# Fitting a nanobody to a DUF2769 protein

A tyrosine stands on one of the target's helices, offering both a ring to lean against and a hydroxyl for hydrogen bonding. The target is a DUF2769 domain-containing protein from Methanomicrobiales, and our binder is a nanobody.

Target sequence: MIPATADVPPDTEENREICRKYCTICPTYKANHLEQHEPDVLFCTRGRSSCPDKKEVRCFCLGCELFLKYHLRLAYYCTKGR

Starting nanobody: EVQLLESGGGEVQPGGSLRLSCAASGFTIIDDAVHWYRQAPGKQREWVSTINFFGGILYASSVKGRFTISRDNAKNTLYLQMSSLRAEDTAVYYCAKDNWDARYPEDFYYWGQGTLVTVKP

Every structure and change in binding here is computed, not measured. Numbering runs sequentially along each chain, without an antibody scheme. Each step makes its swaps in the binder, starting from the best design so far.

## The binding loops and their aromatic rings

Q: Do histidine 35 to valine, asparagine 52 to glycine and phenylalanine 53 to tryptophan reduce the binder's affinity?

A: Yes, they are predicted to reduce it. Originally, His35 touches target Leu68, Asn52 hydrogen-bonds to target Tyr22, and Phe53 lies against target Tyr22, Ile25 and Phe60. The variant cannot be placed reliably, so its contacts are unknown.

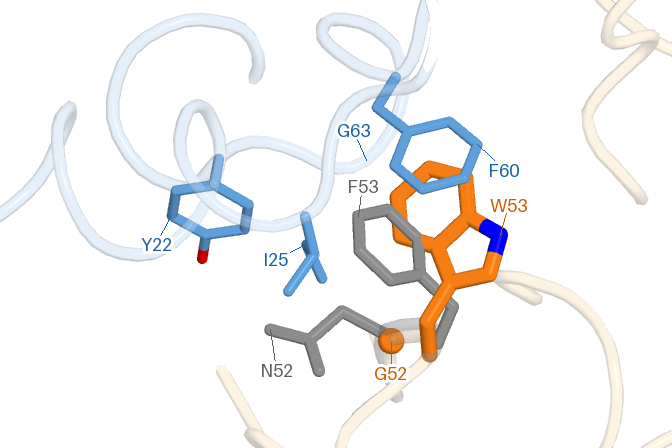
Swaps to Trp53 and Gly52 on the earlier pose, old side chains gray and new orange, with target Tyr22, Ile25 and Phe60 blue. These views use one predicted model apiece and draw its polar contacts as dashes; the description keeps to bonds found in a majority of the models.

Q: Do leucine 58 to arginine, phenylalanine 108 to valine and tyrosine 109 to tryptophan undermine what the design does well?

A: Yes, they undermine predicted binding. Binder Leu58 meets target Glu65, Tyr109 makes only glancing contact, and Phe108 nestles among target Leu62, Phe67, Arg73 and Leu74. Valine may underfill that largely hydrophobic patch, but no dependable pose confirms it.

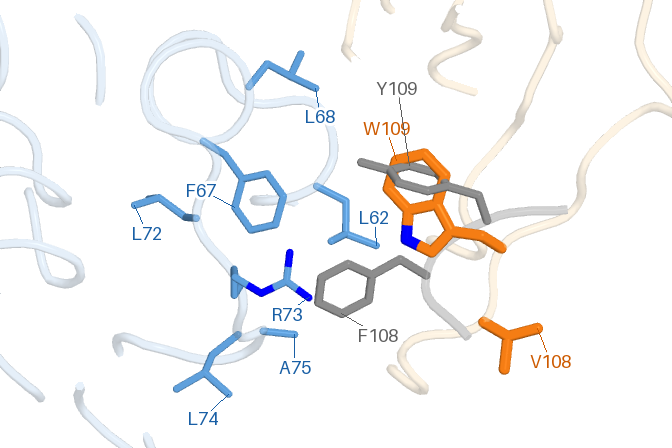
Swaps to Val108 and Trp109 on the earlier pose, near target Leu62, Phe67 and Leu74.

Q: Would tryptophan 100 to phenylalanine, proline 105 to phenylalanine and tyrosine 109 to phenylalanine make the binder better?

A: Probably, yes: predicted binding improves, and all three carry forward. Phe100 keeps tryptophan's contacts with target Arg58 and Phe60 and adds a backbone hydrogen bond to Cys59. Phe105 adds one to target Arg73, perhaps because, unlike proline, it has a backbone NH. Phe109 stays peripheral, while binder Asp101 gains a salt bridge to target Arg58.

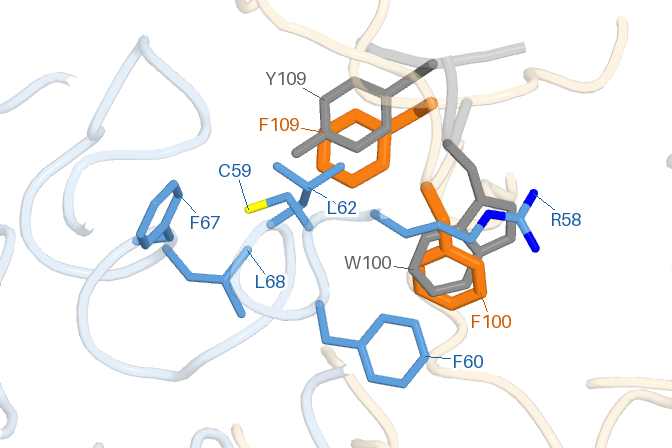
Swaps to Phe100 and Phe109, with target Arg58, Cys59, Phe60 and Leu62.

Q: Is the variant with phenylalanine 54 to tyrosine, arginine 103 to threonine and phenylalanine 108 to glutamate worse at binding?

A: Yes, it is predicted to be far worse, with no trustworthy pose. Before the swaps, Phe54 covers target Lys21, Tyr22 and Ile25, and Arg103 forms a salt bridge with target Glu56. Threonine cannot keep that bridge, and Glu108 would bring charge into a greasy patch.

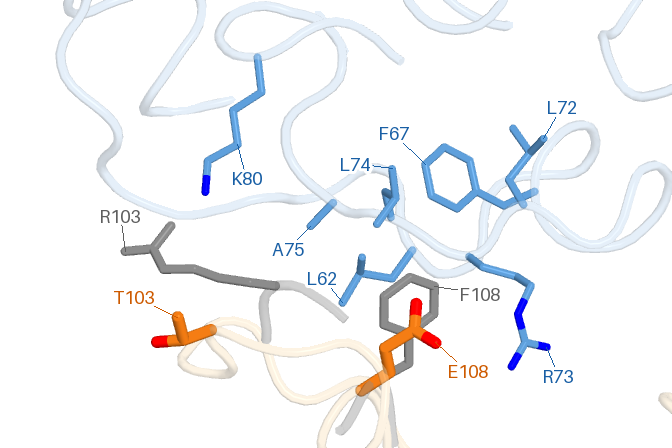
Swaps to Thr103 and Glu108 on the earlier pose, near target Leu62, Phe67 and Lys80.

Q: Do phenylalanine 54 to leucine, leucine 58 to isoleucine and phenylalanine 105 to proline reduce affinity?

A: Yes, computed affinity falls. Binder Leu54 and Ile58 keep their predecessors' partners, but Pro105 loses the backbone bond and most contact with target Arg73, making proline the likeliest cause.

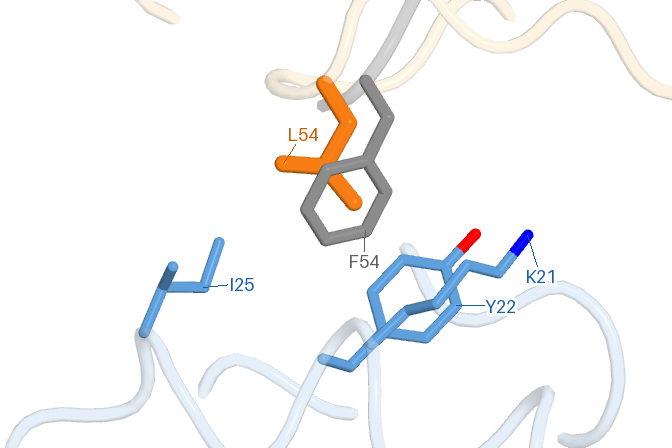
The swap to Leu54, beside target Lys21, Tyr22 and Ile25.

## Around target Leu62 and Gly63

Q: Do histidine 35 to leucine, alanine 102 to isoleucine and phenylalanine 108 to methionine undermine the best design so far?

A: Yes, modelled binding suffers. Leu35 loses histidine's contact with target Gly63, Ile102 merely grazes the target, and Met108 keeps the hydrophobic partners but loses target Arg73. A flexible chain may substitute poorly for a flat ring. The backbone bond to target Cys59 also disappears.

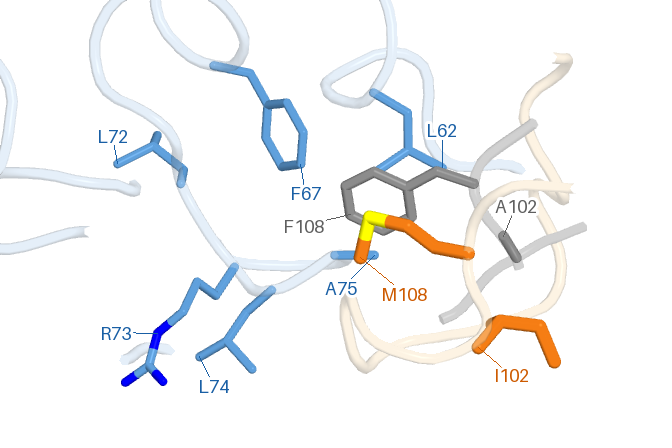
Swaps to Met108 and Ile102, with target Leu62, Phe67, Arg73 and Ala75.

Q: Would aspartate 98 to glutamine, alanine 102 to phenylalanine and tyrosine 104 to tryptophan improve the binder?

A: Probably not; the prediction is worse. Gln98 hydrogen-bonds to the target backbone at Cys59 instead of Gly63, while Phe100 loses its own bond there, suggesting competition. The bigger rings find little: Phe102 only brushes target Ala75, and Trp104 gives up target Leu74.

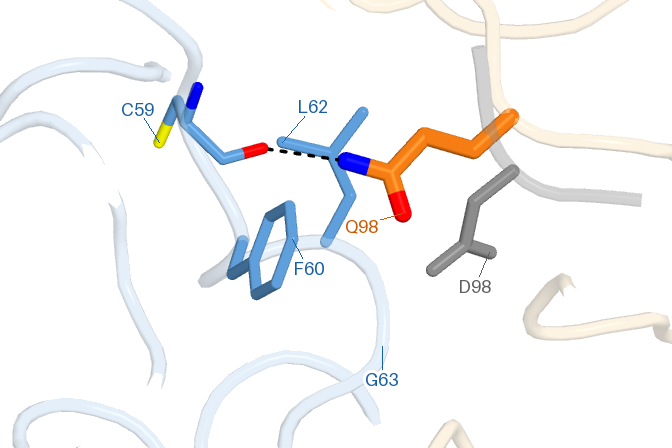
The swap to Gln98, among target Cys59, Phe60, Leu62 and Gly63.

Q: Is binding worse with threonine 50 to glutamate, phenylalanine 54 to arginine and phenylalanine 108 to tyrosine?

A: Yes, it is computed to be far worse. Thr50 normally rests on target Leu68, and both phenylalanines cover largely nonpolar surfaces. Burying charges or a hydroxyl there probably costs favorable interactions with water, though the variant's placement is too uncertain to tell.

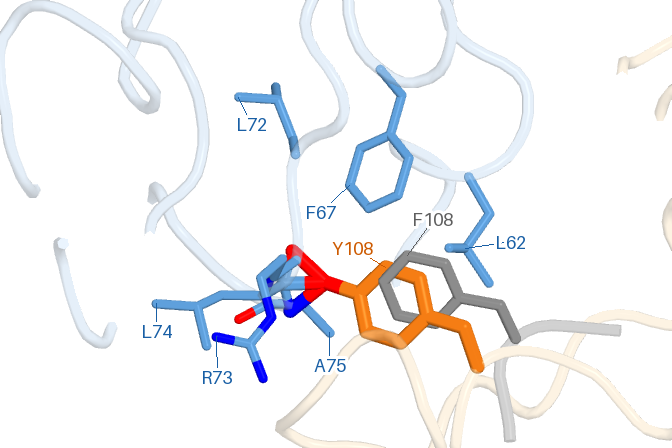
The swap to Tyr108, with target Leu62, Phe67, Arg73 and Leu74.

Q: Do phenylalanine 53 to leucine, leucine 58 to isoleucine and aspartate 98 to threonine reduce affinity?

A: No, they raise predicted affinity greatly, and all three are kept. Leu53 still touches target Tyr22 and Phe60, and Ile58 still meets target Glu65. Thr98 trades a hydrogen bond for packing against target Leu62 and Gly63, while binder His35 shifts to target Leu68 and Trp47 reaches target Lys69. Removing a charge beside a leucine plausibly helps, though no swap is tested alone.

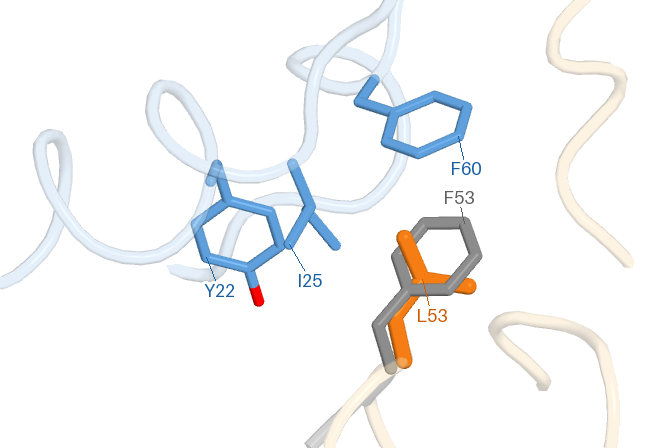
The swap to Leu53, beside target Tyr22, Ile25 and Phe60.

Q: Do asparagine 99 to threonine, alanine 102 to leucine and phenylalanine 109 to leucine undermine this fit?

A: Yes, predicted binding drops sharply, and no convincing pose emerges. Asn99 and Ala102 only skim the target near Leu62, while Phe109 now rests on target Leu68. These modest contacts do not explain so large a loss.

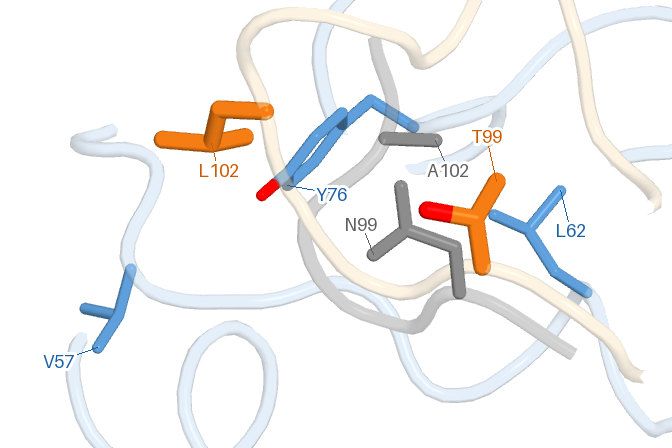
Swaps to Leu102 and Thr99, with target Val57, Leu62 and Tyr76.

## The target's Tyr22 helix and the surface under CDR3

Q: Would alanine 33 to threonine, asparagine 52 to aspartate and glycine 56 to arginine make the binder better?

A: Probably, yes: modelled binding improves, and these swaps stay. Asp52 and Arg56 both hydrogen-bond to target Tyr22. Where glycine has no steady contact, arginine also reaches target Glu65 for a salt bridge, which may outweigh repulsion from target Lys21. Thr33, like alanine, hardly meets the target.

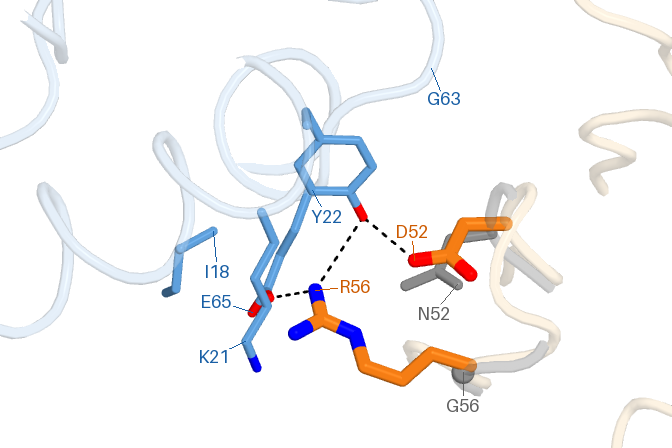
Swaps to Asp52 and Arg56, with target Lys21, Tyr22 and Glu65.

Q: Is the variant with phenylalanine 100 to asparagine, phenylalanine 105 to leucine and phenylalanine 108 to isoleucine a worse binder?

A: Yes, it is predicted to be much worse. These swaps strip CDR3 of the rings lying on target Phe60, Arg73 and the patch around Phe67. Smaller side chains probably cover those surfaces poorly, although there is no reliable pose to inspect.

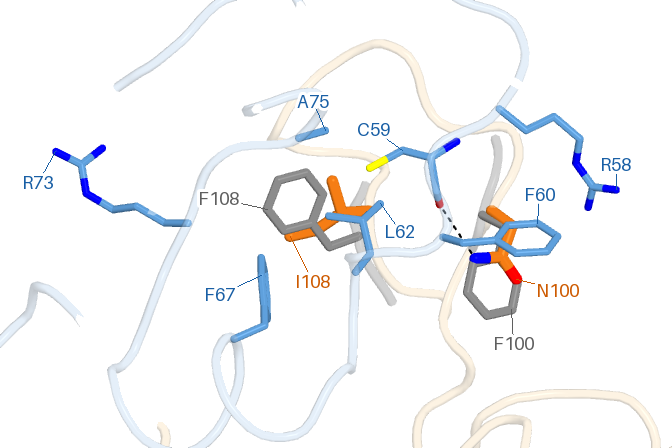
Swaps to Ile108 and Asn100, with target Cys59, Phe60, Phe67 and Arg73.

Q: Do phenylalanine 54 to leucine, arginine 56 to histidine and phenylalanine 100 to valine reduce affinity?

A: Yes, expected affinity falls steeply. Leu54 holds only target Ile25. His56, shorter and mostly neutral, loses the bonds to target Glu65 and Tyr22, and Val100 loses both the packing on target Phe60 and the backbone bond to Cys59.

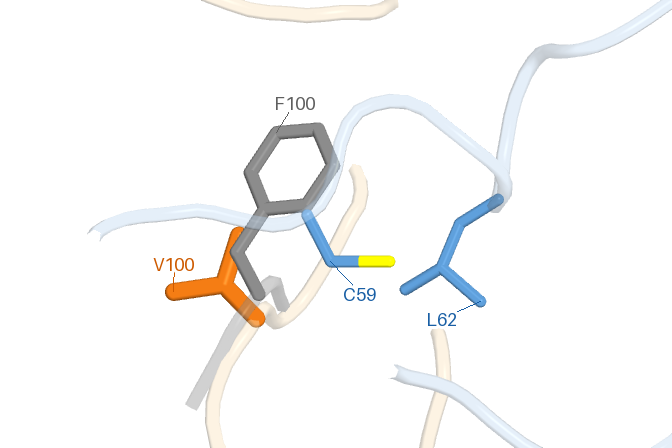
The swap to Val100 near target Cys59 and Leu62, with the old binder laid onto the new pose.

Q: Do phenylalanine 54 to leucine, isoleucine 57 to leucine and alanine 102 to glycine undermine the best design so far?

A: No, predicted binding roughly keeps pace, though the swaps are not adopted. Leu54 covers target Lys21, Tyr22 and Ile25 as phenylalanine does, suggesting that a ring is optional here. Binder positions 57 and 102 make little or no contact either way.

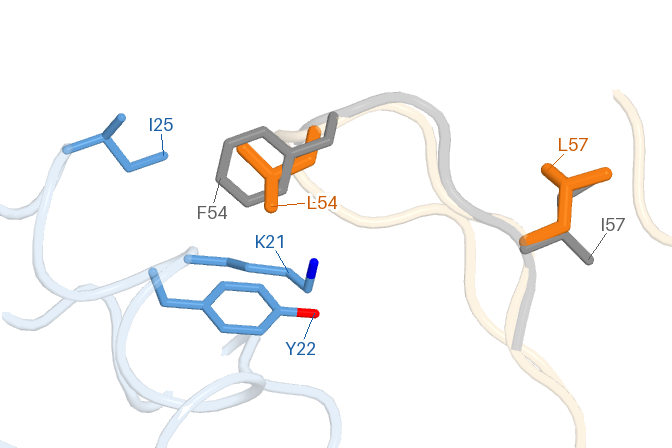
Swaps to Leu54 and Leu57, with target Lys21, Tyr22 and Ile25.

Q: Would phenylalanine 54 to tyrosine, threonine 98 to alanine and arginine 103 to leucine improve the binder?

A: Probably not; it is modelled as far worse. Tyr54 gains a hydrogen bond to the backbone of target Lys21 but leaves Tyr22. Ala98 loses target Leu62, and Leu103 abandons target Glu56 and Tyr76. The backbone bond to target Cys59 goes too, so the losses plausibly outweigh the gain.

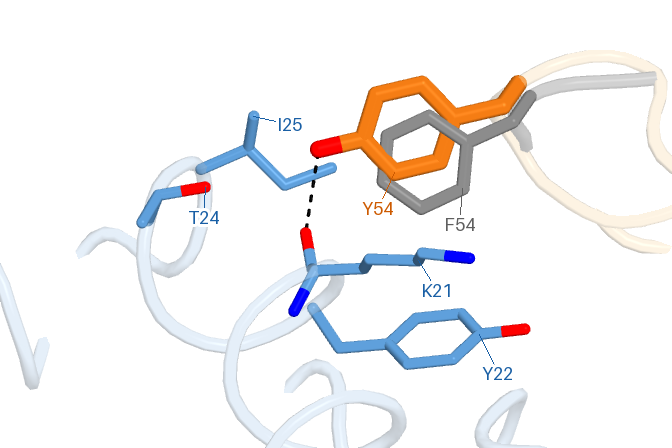
The swap to Tyr54, beside target Lys21, Tyr22 and Ile25.

Q: Is binding worse with leucine 53 to phenylalanine, phenylalanine 54 to leucine and phenylalanine 105 to proline?

A: Yes, it is predicted to be worse. Phe53 adds contact with target Tyr22 and Ile25, while Leu54 slips off Ile25. Pro105 again nearly loses target Arg73, strengthening the suspicion against proline without isolating it.

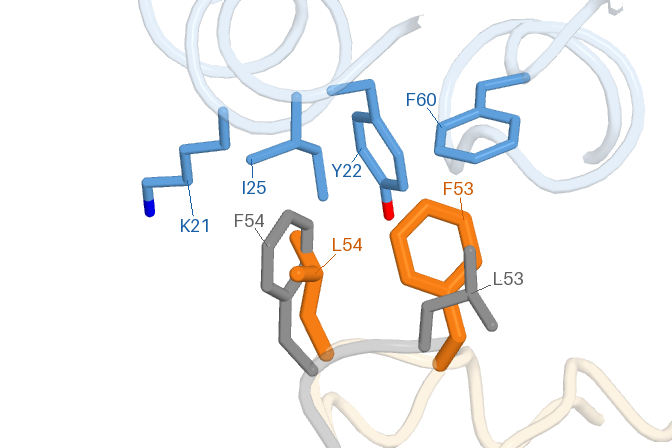
Swaps to Leu54 and Phe53, with target Tyr22, Ile25 and Phe60.

Q: Do aspartate 52 to asparagine, phenylalanine 54 to leucine and phenylalanine 105 to tyrosine reduce affinity?

A: Yes, computed affinity declines. Yet Asn52 retains target Tyr22 and adds a hydrogen bond to the backbone of Gly63, Leu54 keeps the same partners, and Tyr105 still lies on target Arg73. The contacts leave this result unexplained.

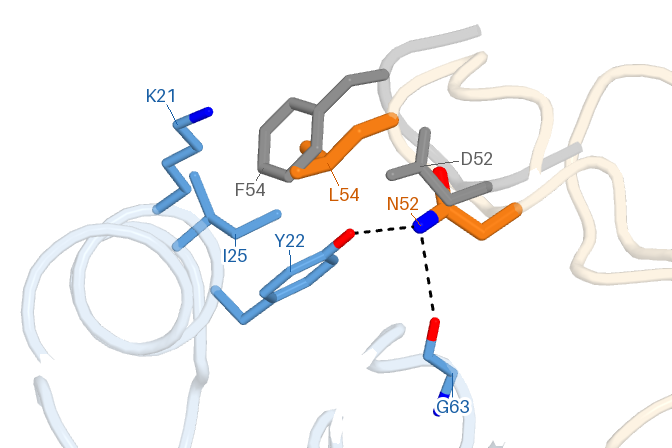
Swaps to Leu54 and Asn52, with target Lys21, Tyr22, Ile25 and Gly63.

## The whole interface

The best design overall combines the three retained steps, carrying Thr33, Asp52, Leu53, Arg56, Ile58, Thr98, Phe100, Phe105 and Phe109. It is predicted to bind far better than the start, with moderate confidence in the modelled interface.

Final nanobody: EVQLLESGGGEVQPGGSLRLSCAASGFTIIDDTVHWYRQAPGKQREWVSTIDLFGRIIYASSVKGRFTISRDNAKNTLYLQMSSLRAEDTAVYYCAKTNFDARYFEDFFYWGQGTLVTVKP

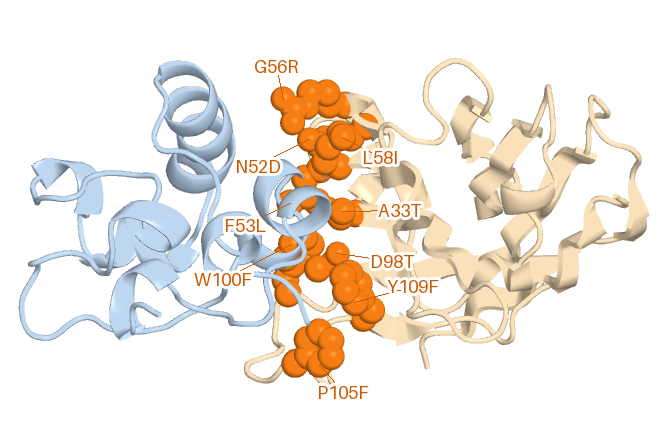
The final complex, target pale blue and binder pale orange, with side chains that differ from the start as orange spheres.

In CDR3, the predictions favor phenylalanines: at 100 against target Phe60, with a backbone bond to Cys59; at 105 against target Arg73; and at 108 among target Leu62, Phe67 and Leu74. They also favor small, uncharged Thr98 beside target Leu62, and salt bridges from Asp101 to target Arg58 and from Arg103 to target Glu56.

In CDR2, they favor hydrophobic side chains at 53, 54 and 58, with Asp52 and Arg56 supplying polar partners for target Tyr22 and, through the arginine, Glu65. Binder His35, Trp47 and Thr50 gather around target Leu68.

Because swaps come in groups, the cautions are inferences. The predictions argue against charge on the nonpolar patches, proline at binder position 105, extra bulk at 102, and giving up Phe108 or the binder's salt-bridging arginines.